The target is a DUF4288 domain-containing protein from Bacillales.

Target sequence: MKFYYEFRENEYYALVVVSVEDNDLYTKSHVKAAELYLECVGGESVAGILEEAHPILITEELAFLRVAQDKSAHDICVGDLLKQFQASTDVVLLIDGSLL

Starting minibinder sequence: SALNLESREAENYGLRYIMRLIERLIEEKGEEGRNMSWDEFYAVLREVVPEMEPEDEEERQALEALRVAIAAAGDDIEKVWDAILEMVEN

Structure prediction before any mutation:
């Protein structure tokens, strides 16, 4: 089952998507999201990332709108963007522009 | 601070409908629908949204929100997204 997390209030913005087993939904998904944030965005530890700010669980629809608002999304067809978005898991979808 | 993460389904009529429209267009038009640019998609939205008939009250509210956002945005699809997000957050 997929979960979309926004790190809105950490030092660097990110939007991530993670998959977890159905029996571990809430207790693992935010931790897995912070693990991905640490690996791809940065920070000292998972605990430090989560103590700095709470990641915001959002809907798939809102996550797609965030992705569609990014200017790089306009470089590909609407259908390809949707397909890539729906196929994505265990990745960072958007990362703070200062890190690009 | 305490970590309080609960599964929430954010109900937003306009946002839900945008993804459904893209899926409908791909289903109806096949490769032509899938291969639209964002400008082409926005042109289709501006043409079809005013004439669409909603199937239920939720869809009626979504269509009305889109009609208002499209009218406000004119040629700028990014203003459509901003208008919809403003409705959700307020």
């Amino acid at each position: 089952m997929k979960f979309y997390y926004e790190f809105r209030e950490n030092e660097y913005y990110a939007l991530v998507v993670v998959s977890v087993e159905d029996n571990d939904l809430y207790t693992k998904s935010h931790v897995k999201a912070a693990e991905l944030y640490l690996e791809c965005v940065g920070g000292e530890s998972v605990a430090g990332i989560l103590e700095e700010a709470h990641p915001i669980l959002i809907t798939e629809e809102l996550a797609f709108l965030r992705v569609a608002q990014d200017k790089s999304a306009h470089d590909i067809c609407v259908g390809d963007l949707l397909k890539q978005f729906q196929a994505s898991t265990d990745v960072v979808l958007l990362i703070d522009g200062s890190l690009l | 601070s305490a970590l309080n993460l609960e599964s929430r389904e954010a109900e937003n009529y306009g946002l839900r409908y945008i993804m459904r429209l893209i899926e409908r267009l791909i289903e109806e038009k096949g490769e032509e629908g899938r291969n639209m640019s964002w400008d082409e998609f926005y042109a289709v939205l501006r043409e079809v949204v005013p004439e669409m008939e909603p199937e239920d009250e939720e869809e009626r509210q979504a269509l009305e929100a889109l009609r208002v956002a499209i009218a406000a945005a004119g040629d700028d699809i990014e203003k459509v997204w901003d208008a919809i997000l403003e409705m959700v957050e307020n």

All structures and outcomes here come from computed predictions of the interface, not from measurements.

## Mutant 1

Four binder changes come together: Leu5→Lys in helix 1, Arg34→Gln in helix 2, Asp82→Pro in helix 5 and Glu89→Asp in a loop. The ranking hardly moves. Neither this mutant nor the starting design can be placed reliably on the target, so the start remains the current lead.

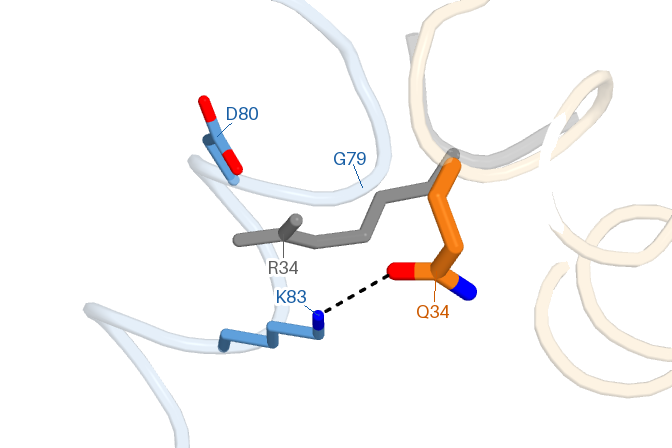
Arg34→Gln, with the old side chain in gray, the new one in orange, and target Gly79, Asp80 and Lys83 in blue. Dashes in these pictures mark polar contacts in a single prediction; a bond that most other predictions lack is treated as absent in the text.

## Mutant 2

Leu85→Glu, in helix 5, has a neutral predicted effect and is dropped. An acid replaces a hydrophobic side chain, but the binding mode stays uncertain.

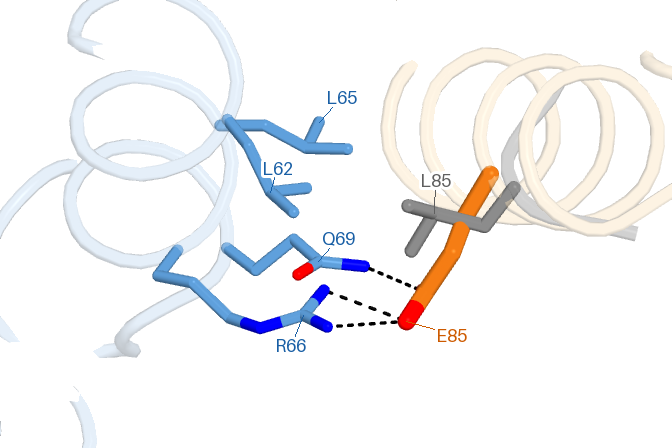
Leu85→Glu with target Leu62, Leu65, Arg66 and Gln69.

## Mutant 3

Leu5→Glu and Glu6→Val in helix 1 join the loop changes Leu3→Glu and Met36→Ile. The mutant ranks lower than the start, and there are no dependable contacts to explain why.

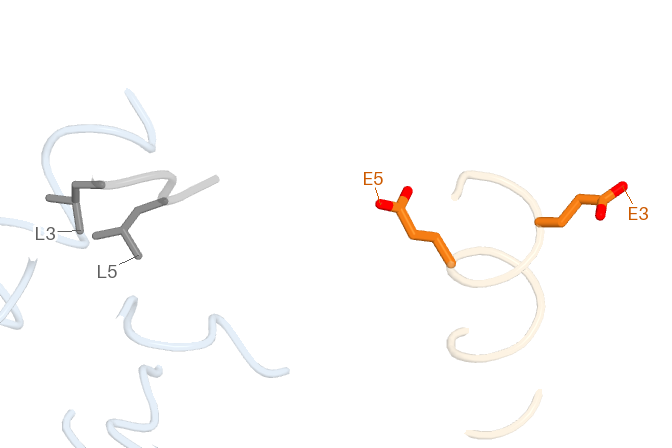
Leu3→Glu and Leu5→Glu, with the old binder overlaid on the new pose and no target residue close enough to draw.

## Mutant 4

This mutant combines Leu3→Met in a loop with Ile22→Arg, Asn35→Phe and Phe41→Gln in helices 1, 2 and 3. It is predicted to bind worse. Making positions 22 and 41 polar may remove useful hydrophobic surface, though the docking is too uncertain to tell.

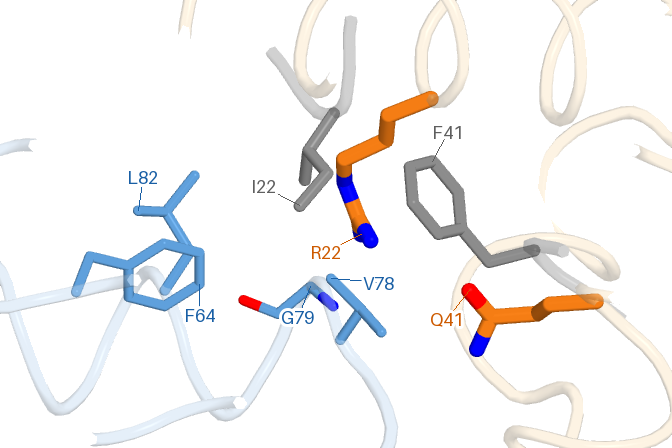
Ile22→Arg and Phe41→Gln with target Phe64, Val78, Gly79 and Leu82.

## Mutant 5

Arg34→Glu reverses a charge in helix 2 and ranks about level with the start. The new carboxylate forms a modelled salt bridge with target Lys83, but that pairing brings no clear advantage, and the change is not kept.

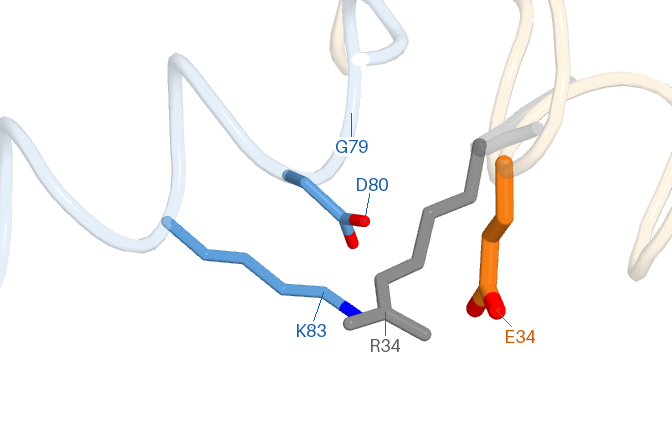
Arg34→Glu with target Gly79, Asp80 and Lys83.

## Mutant 6

Arg34→Glu returns alongside Leu3→Lys in a loop, Ile26→Tyr in helix 1 and Asp82→Ala in helix 5. The predicted effect is negative. No reliable binding mode emerges, but since Arg34→Glu alone is neutral, the cost probably comes from its companions or from the combination.

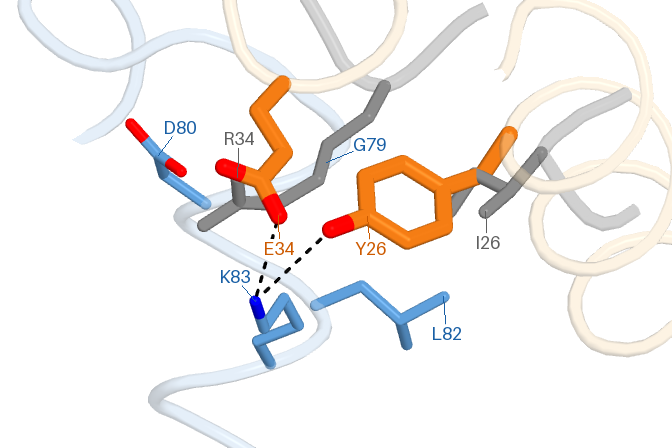
Arg34→Glu and Ile26→Tyr with target Gly79, Asp80, Leu82 and Lys83.

## Mutant 7

Ile26→Met, in helix 1, leaves the ranking essentially unchanged. Exchanging a branched hydrophobic side chain for a flexible one does not settle the binder's placement, and the start is still the current lead.

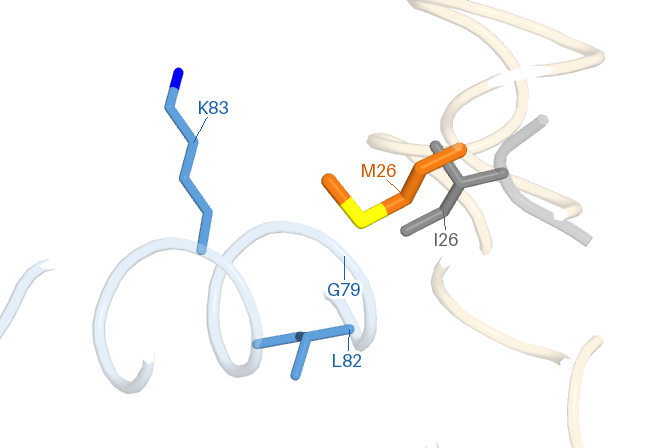
Ile26→Met with target Gly79, Leu82 and Lys83.

## Mutant 8

The changes are Asn12→Leu in helix 1, Met52→Glu in a loop, and Ile84→Leu and Leu85→Asn in helix 5. This mutant is predicted to bind far better and becomes the current lead, carrying all four forward.

The binder now has a well-defined place on the target. Its Leu12 rests against target Thr59, while its Asn85 lies against target Leu65 and hydrogen-bonds to target Arg66. Binder Leu84 only grazes target Leu65, and binder Glu52 makes no lasting contact. Positions 12 and 85 therefore look the likeliest contributors, but no change is isolated.

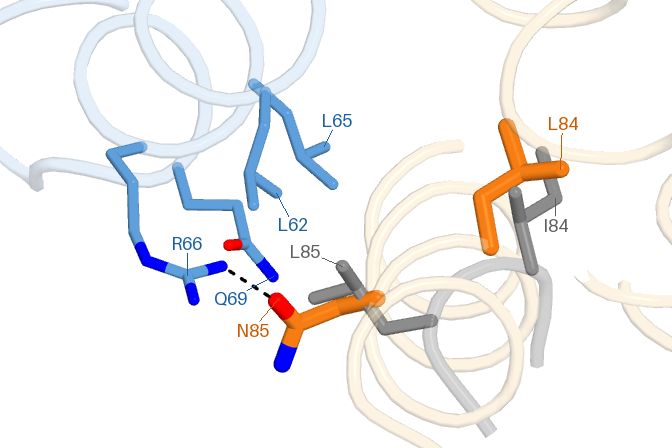
Leu85→Asn and Ile84→Leu with target Leu62, Leu65, Arg66 and Gln69.

## Mutant 9

Glu89→Lys reverses a charge in the binder's terminal loop. The predicted effect is positive, making this the current lead. Glu89 forms a salt bridge with target Arg66, whereas Lys89 has no stable partner on the target. The contacts do not explain the gain, but they show that a modelled salt bridge need not be worth keeping.

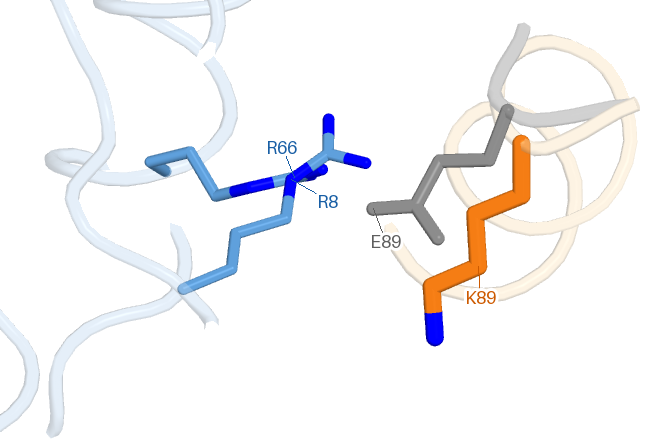
Glu89→Lys with target Arg8 and Arg66.

## Mutant 10

With Asn85→Val in helix 5, the design ranks far lower, so asparagine stays. Asn85 touches target Leu65 and hydrogen-bonds to target Arg66; with valine, the whole binding mode becomes uncertain. Valine's side chain cannot make that bond, and its β-branching suits helices poorly. Leucine and glutamate here also leave the docking unresolved in the starting background, which is consistent with a preference for a small, neutral, polar group.

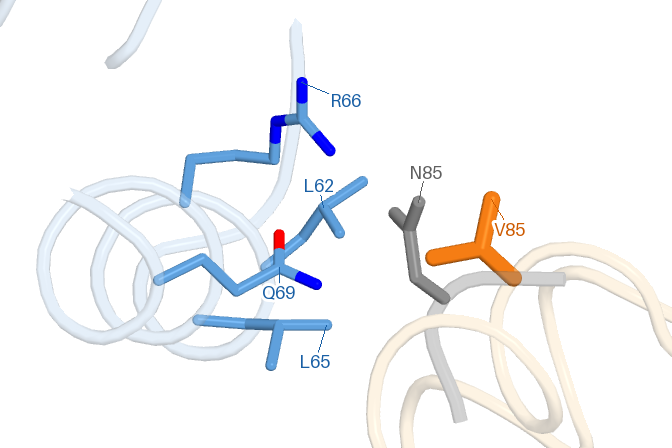
Asn85→Val with target Leu62, Leu65, Arg66 and Gln69.

## Mutant 11

Arg16→His and Ile22→Gln in helix 1 accompany Arg34→Met in helix 2 and Glu78→Ser in helix 5. The predicted effect is strongly negative, and none is kept.

All four positions touch the target in the current lead. Binder Arg16 and Arg34 form salt bridges with target Glu61 and Asp80, respectively. Binder Ile22 sits against target Phe64, Val78 and Leu82, and binder Glu78 hydrogen-bonds to target His74. The mutant no longer docks convincingly, plausibly because it gives up charge pairing and hydrophobic packing together.

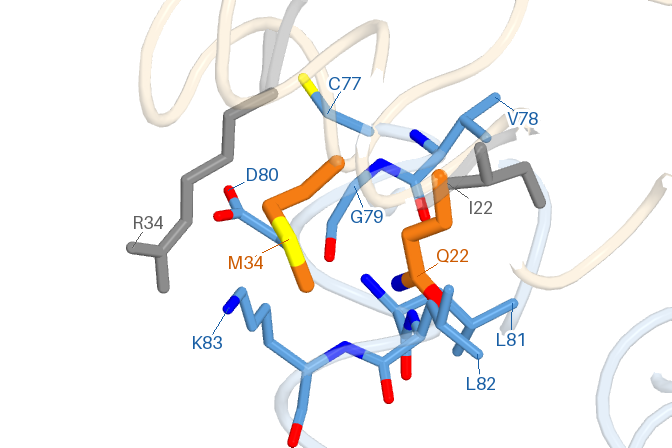
Arg34→Met and Ile22→Gln, overlaid on the earlier design's pose, with target residues Cys77 through Lys83.

## Mutant 12

Glu11→Ala, in helix 1, ranks far higher and gives the new current lead. Neither side chain holds a contact with the target, so the effect appears indirect. Binder Leu12 shifts from target Thr59 to the more hydrophobic Leu62, and binder Ile22 loses touch with target Phe64. Alanine favors helices and removes a charge, which may help helix 1 settle against the target.

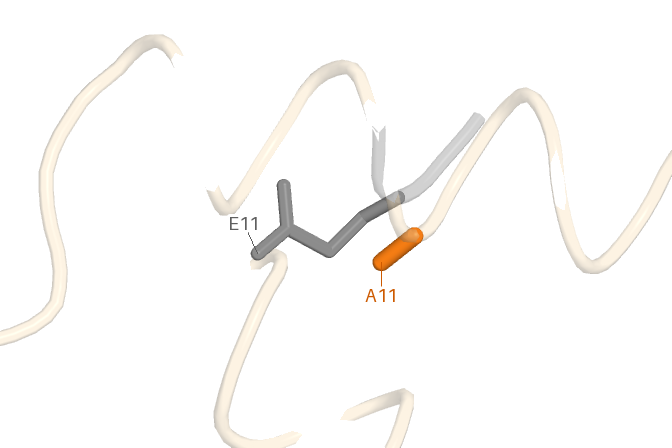
Glu11→Ala, with no target residue near enough to be shown.

## Mutant 13

Glu78→Thr, in helix 5, is predicted to bind about as well and is not adopted. Threonine still lies against target His74 but loses glutamate's hydrogen bond to it, suggesting that this bond adds little.

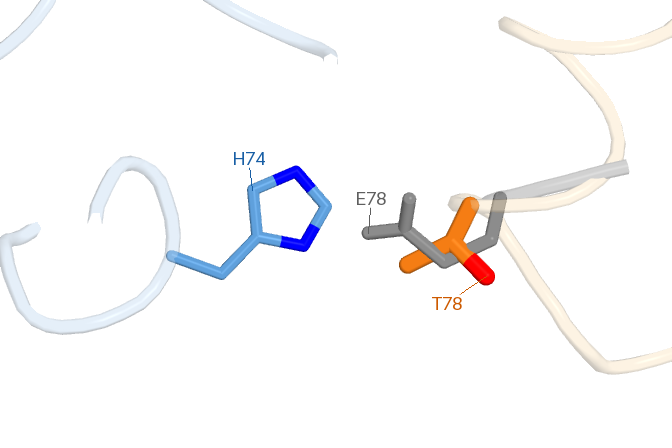
Glu78→Thr with target His74.

## Mutant 14

Arg16→His now appears alone in helix 1, and the predicted effect is neutral. Both side chains lean on target Glu61, with histidine offering a hydrogen bond in place of the salt bridge. A polar partner seems sufficient, which hints that the other changes drive the drop in mutant 11, although the background differs. The current lead keeps Arg16.

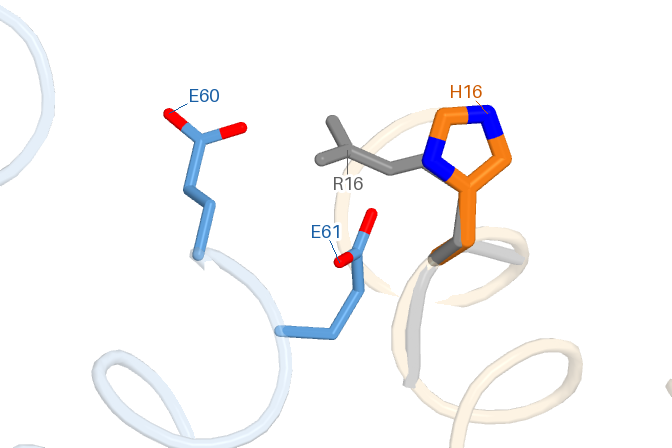
Arg16→His with target Glu60 and Glu61.

## Mutant 15

Glu23→Asp shortens an acidic side chain in helix 1 and makes no real difference to the ranking. Aspartate preserves the hydrogen bond to target Gln86 and adds a salt bridge with target Lys83. As in mutant 5, pairing with this lysine brings no evident benefit, so Glu23 stays.

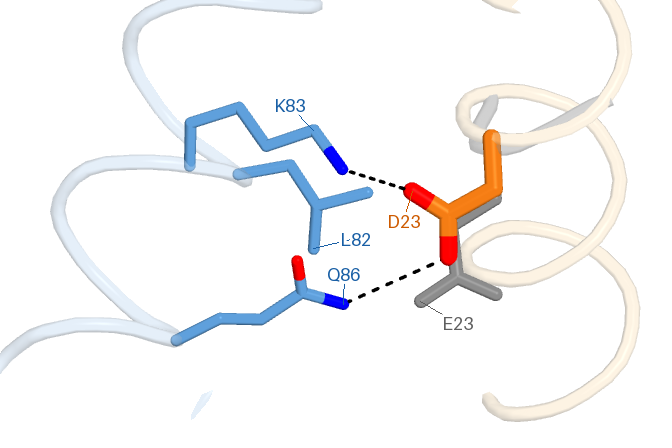
Glu23→Asp with target Leu82, Lys83 and Gln86.

## Mutant 16

Leu15→Asn, in helix 1, is predicted to bind far worse and is discarded. Both residues contact target Glu61 and Leu65, so the difference probably lies in chemistry. Leucine offers a nonpolar surface to target Leu65, whereas asparagine brings an amide that is costly to shield from water and gains no hydrogen bond to the target. Asparagine is also a poorer helix former.

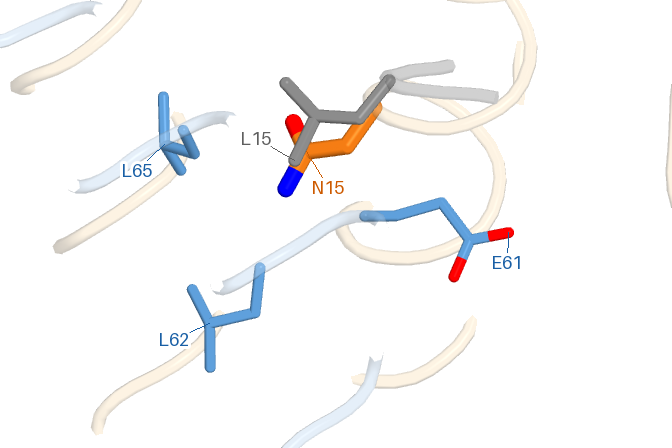
Leu15→Asn with target Glu61, Leu62 and Leu65.

## Mutant 17

Ile22→Pro and Glu23→Ile in helix 1 come with Arg34→His in helix 2 and Glu78→Arg in helix 5. The mutant ranks far lower, and the current lead stands.

Its placement on the target is unresolved. Proline may distort helix 1 where Ile22 meets target Val78 and Leu82, and isoleucine cannot replace the hydrogen bond from binder Glu23 to target Gln86. The other changes put contacts with target Asp80 and His74 at risk. These possible costs cannot be separated.

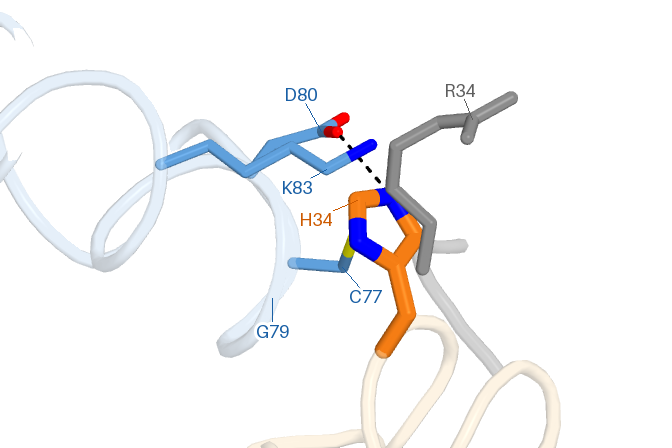
Arg34→His with target Cys77, Gly79, Asp80 and Lys83.

## Mutant 18

Here the changes are Ile22→Val in helix 1, Asn35→Met in helix 2, Met36→Lys in the following loop and Asp82→Asn in helix 5. Their joint predicted effect is negative, so they are set aside.

Binder Val22 still reaches target Val78 and Leu82, and binder Asn82 gains a hydrogen bond to target Gln69. The backbone hydrogen bond with target Val78 passes from binder position 36 to Met35, leaving Lys36 just brushing target Ile76 and Cys77. Binder Arg34 stops packing against target Gly79, and binder Trp38 gains contact with target Phe64 but loses its hydrogen bond to the backbone of target Ile76. This rearrangement along the target's loop may outweigh the new contacts.

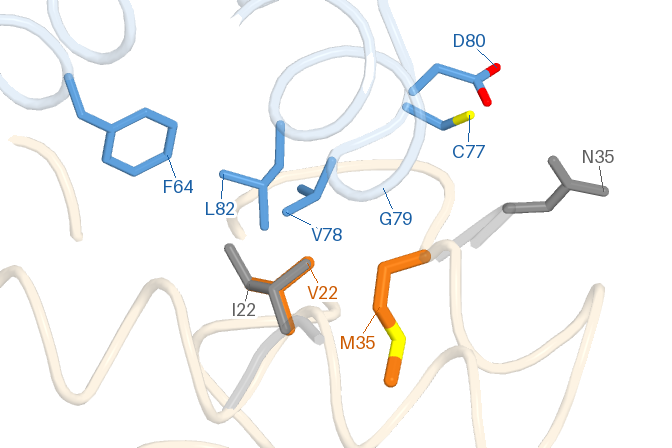
Ile22→Val and Asn35→Met with target Phe64, Cys77, Val78, Gly79, Asp80 and Leu82.

## Mutant 19

Asn35→Gly, in helix 2, ranks about the same and is not carried forward. Asparagine only skims target Cys77 and Asp80, and glycine keeps a faint contact with Cys77, so this side chain appears dispensable.

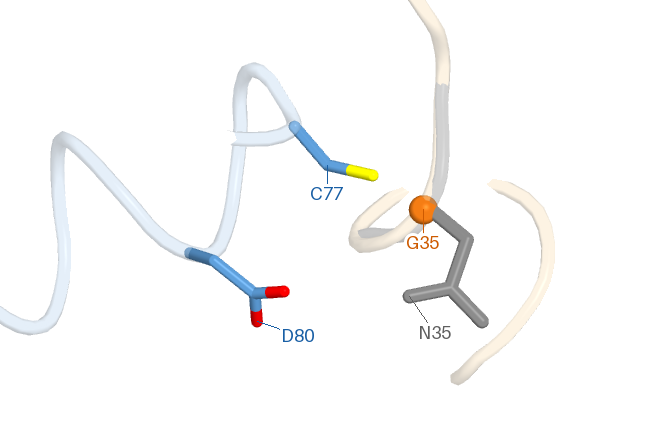
Asn35→Gly with target Cys77 and Asp80.

## What the predictions favor

The best design overall is mutant 12, which is predicted to bind far better than the start. It carries Glu11→Ala, Asn12→Leu, Met52→Glu, Ile84→Leu, Leu85→Asn and Glu89→Lys.

Final sequence: SALNLESREAALYGLRYIMRLIERLIEEKGEEGRNMSWDEFYAVLREVVPEEEPEDEEERQALEALRVAIAAAGDDIEKVWDALNEMVKN

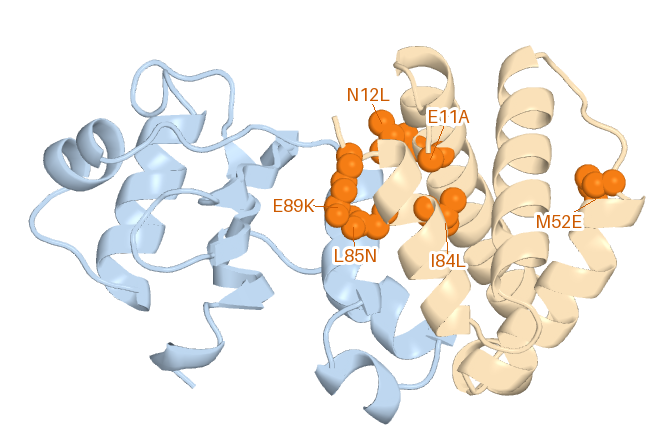
The final complex, with the target in pale blue, the binder in pale orange and side chains that differ from the start as orange spheres.

The predictions favor a hydrophobic face on binder helix 1. Leu12 meets target Leu62, Leu15 meets target Leu65, Met19 reaches target Phe64, Leu82 and Phe85, and Ile22 covers target Val78 and Leu82. The evidence for a nonpolar side chain is most direct at position 15. Beside this face, alanine is strongly preferred to glutamate at position 11.

In helix 5, they favor asparagine at position 85, hydrogen-bonded to target Arg66 and flanked by the nonpolar contacts of binder Trp81 and Val88. Just beyond, lysine is preferred to glutamate at position 89.

Around target residues 76 to 80, binder Arg34 and Met36 make backbone hydrogen bonds, Arg34 pairs with target Asp80, and binder Trp38 and Phe41 press against target Val78. This arrangement looks worth preserving, although the support comes from modelled contacts and combined changes. Binder positions 16, 23, 35 and 78 each tolerate the single replacement tried there.

The predictions argue against a polar residue at binder position 15, valine at 85 and, less certainly, polar residues or proline at 22. They give no reason to add salt bridges for their own sake.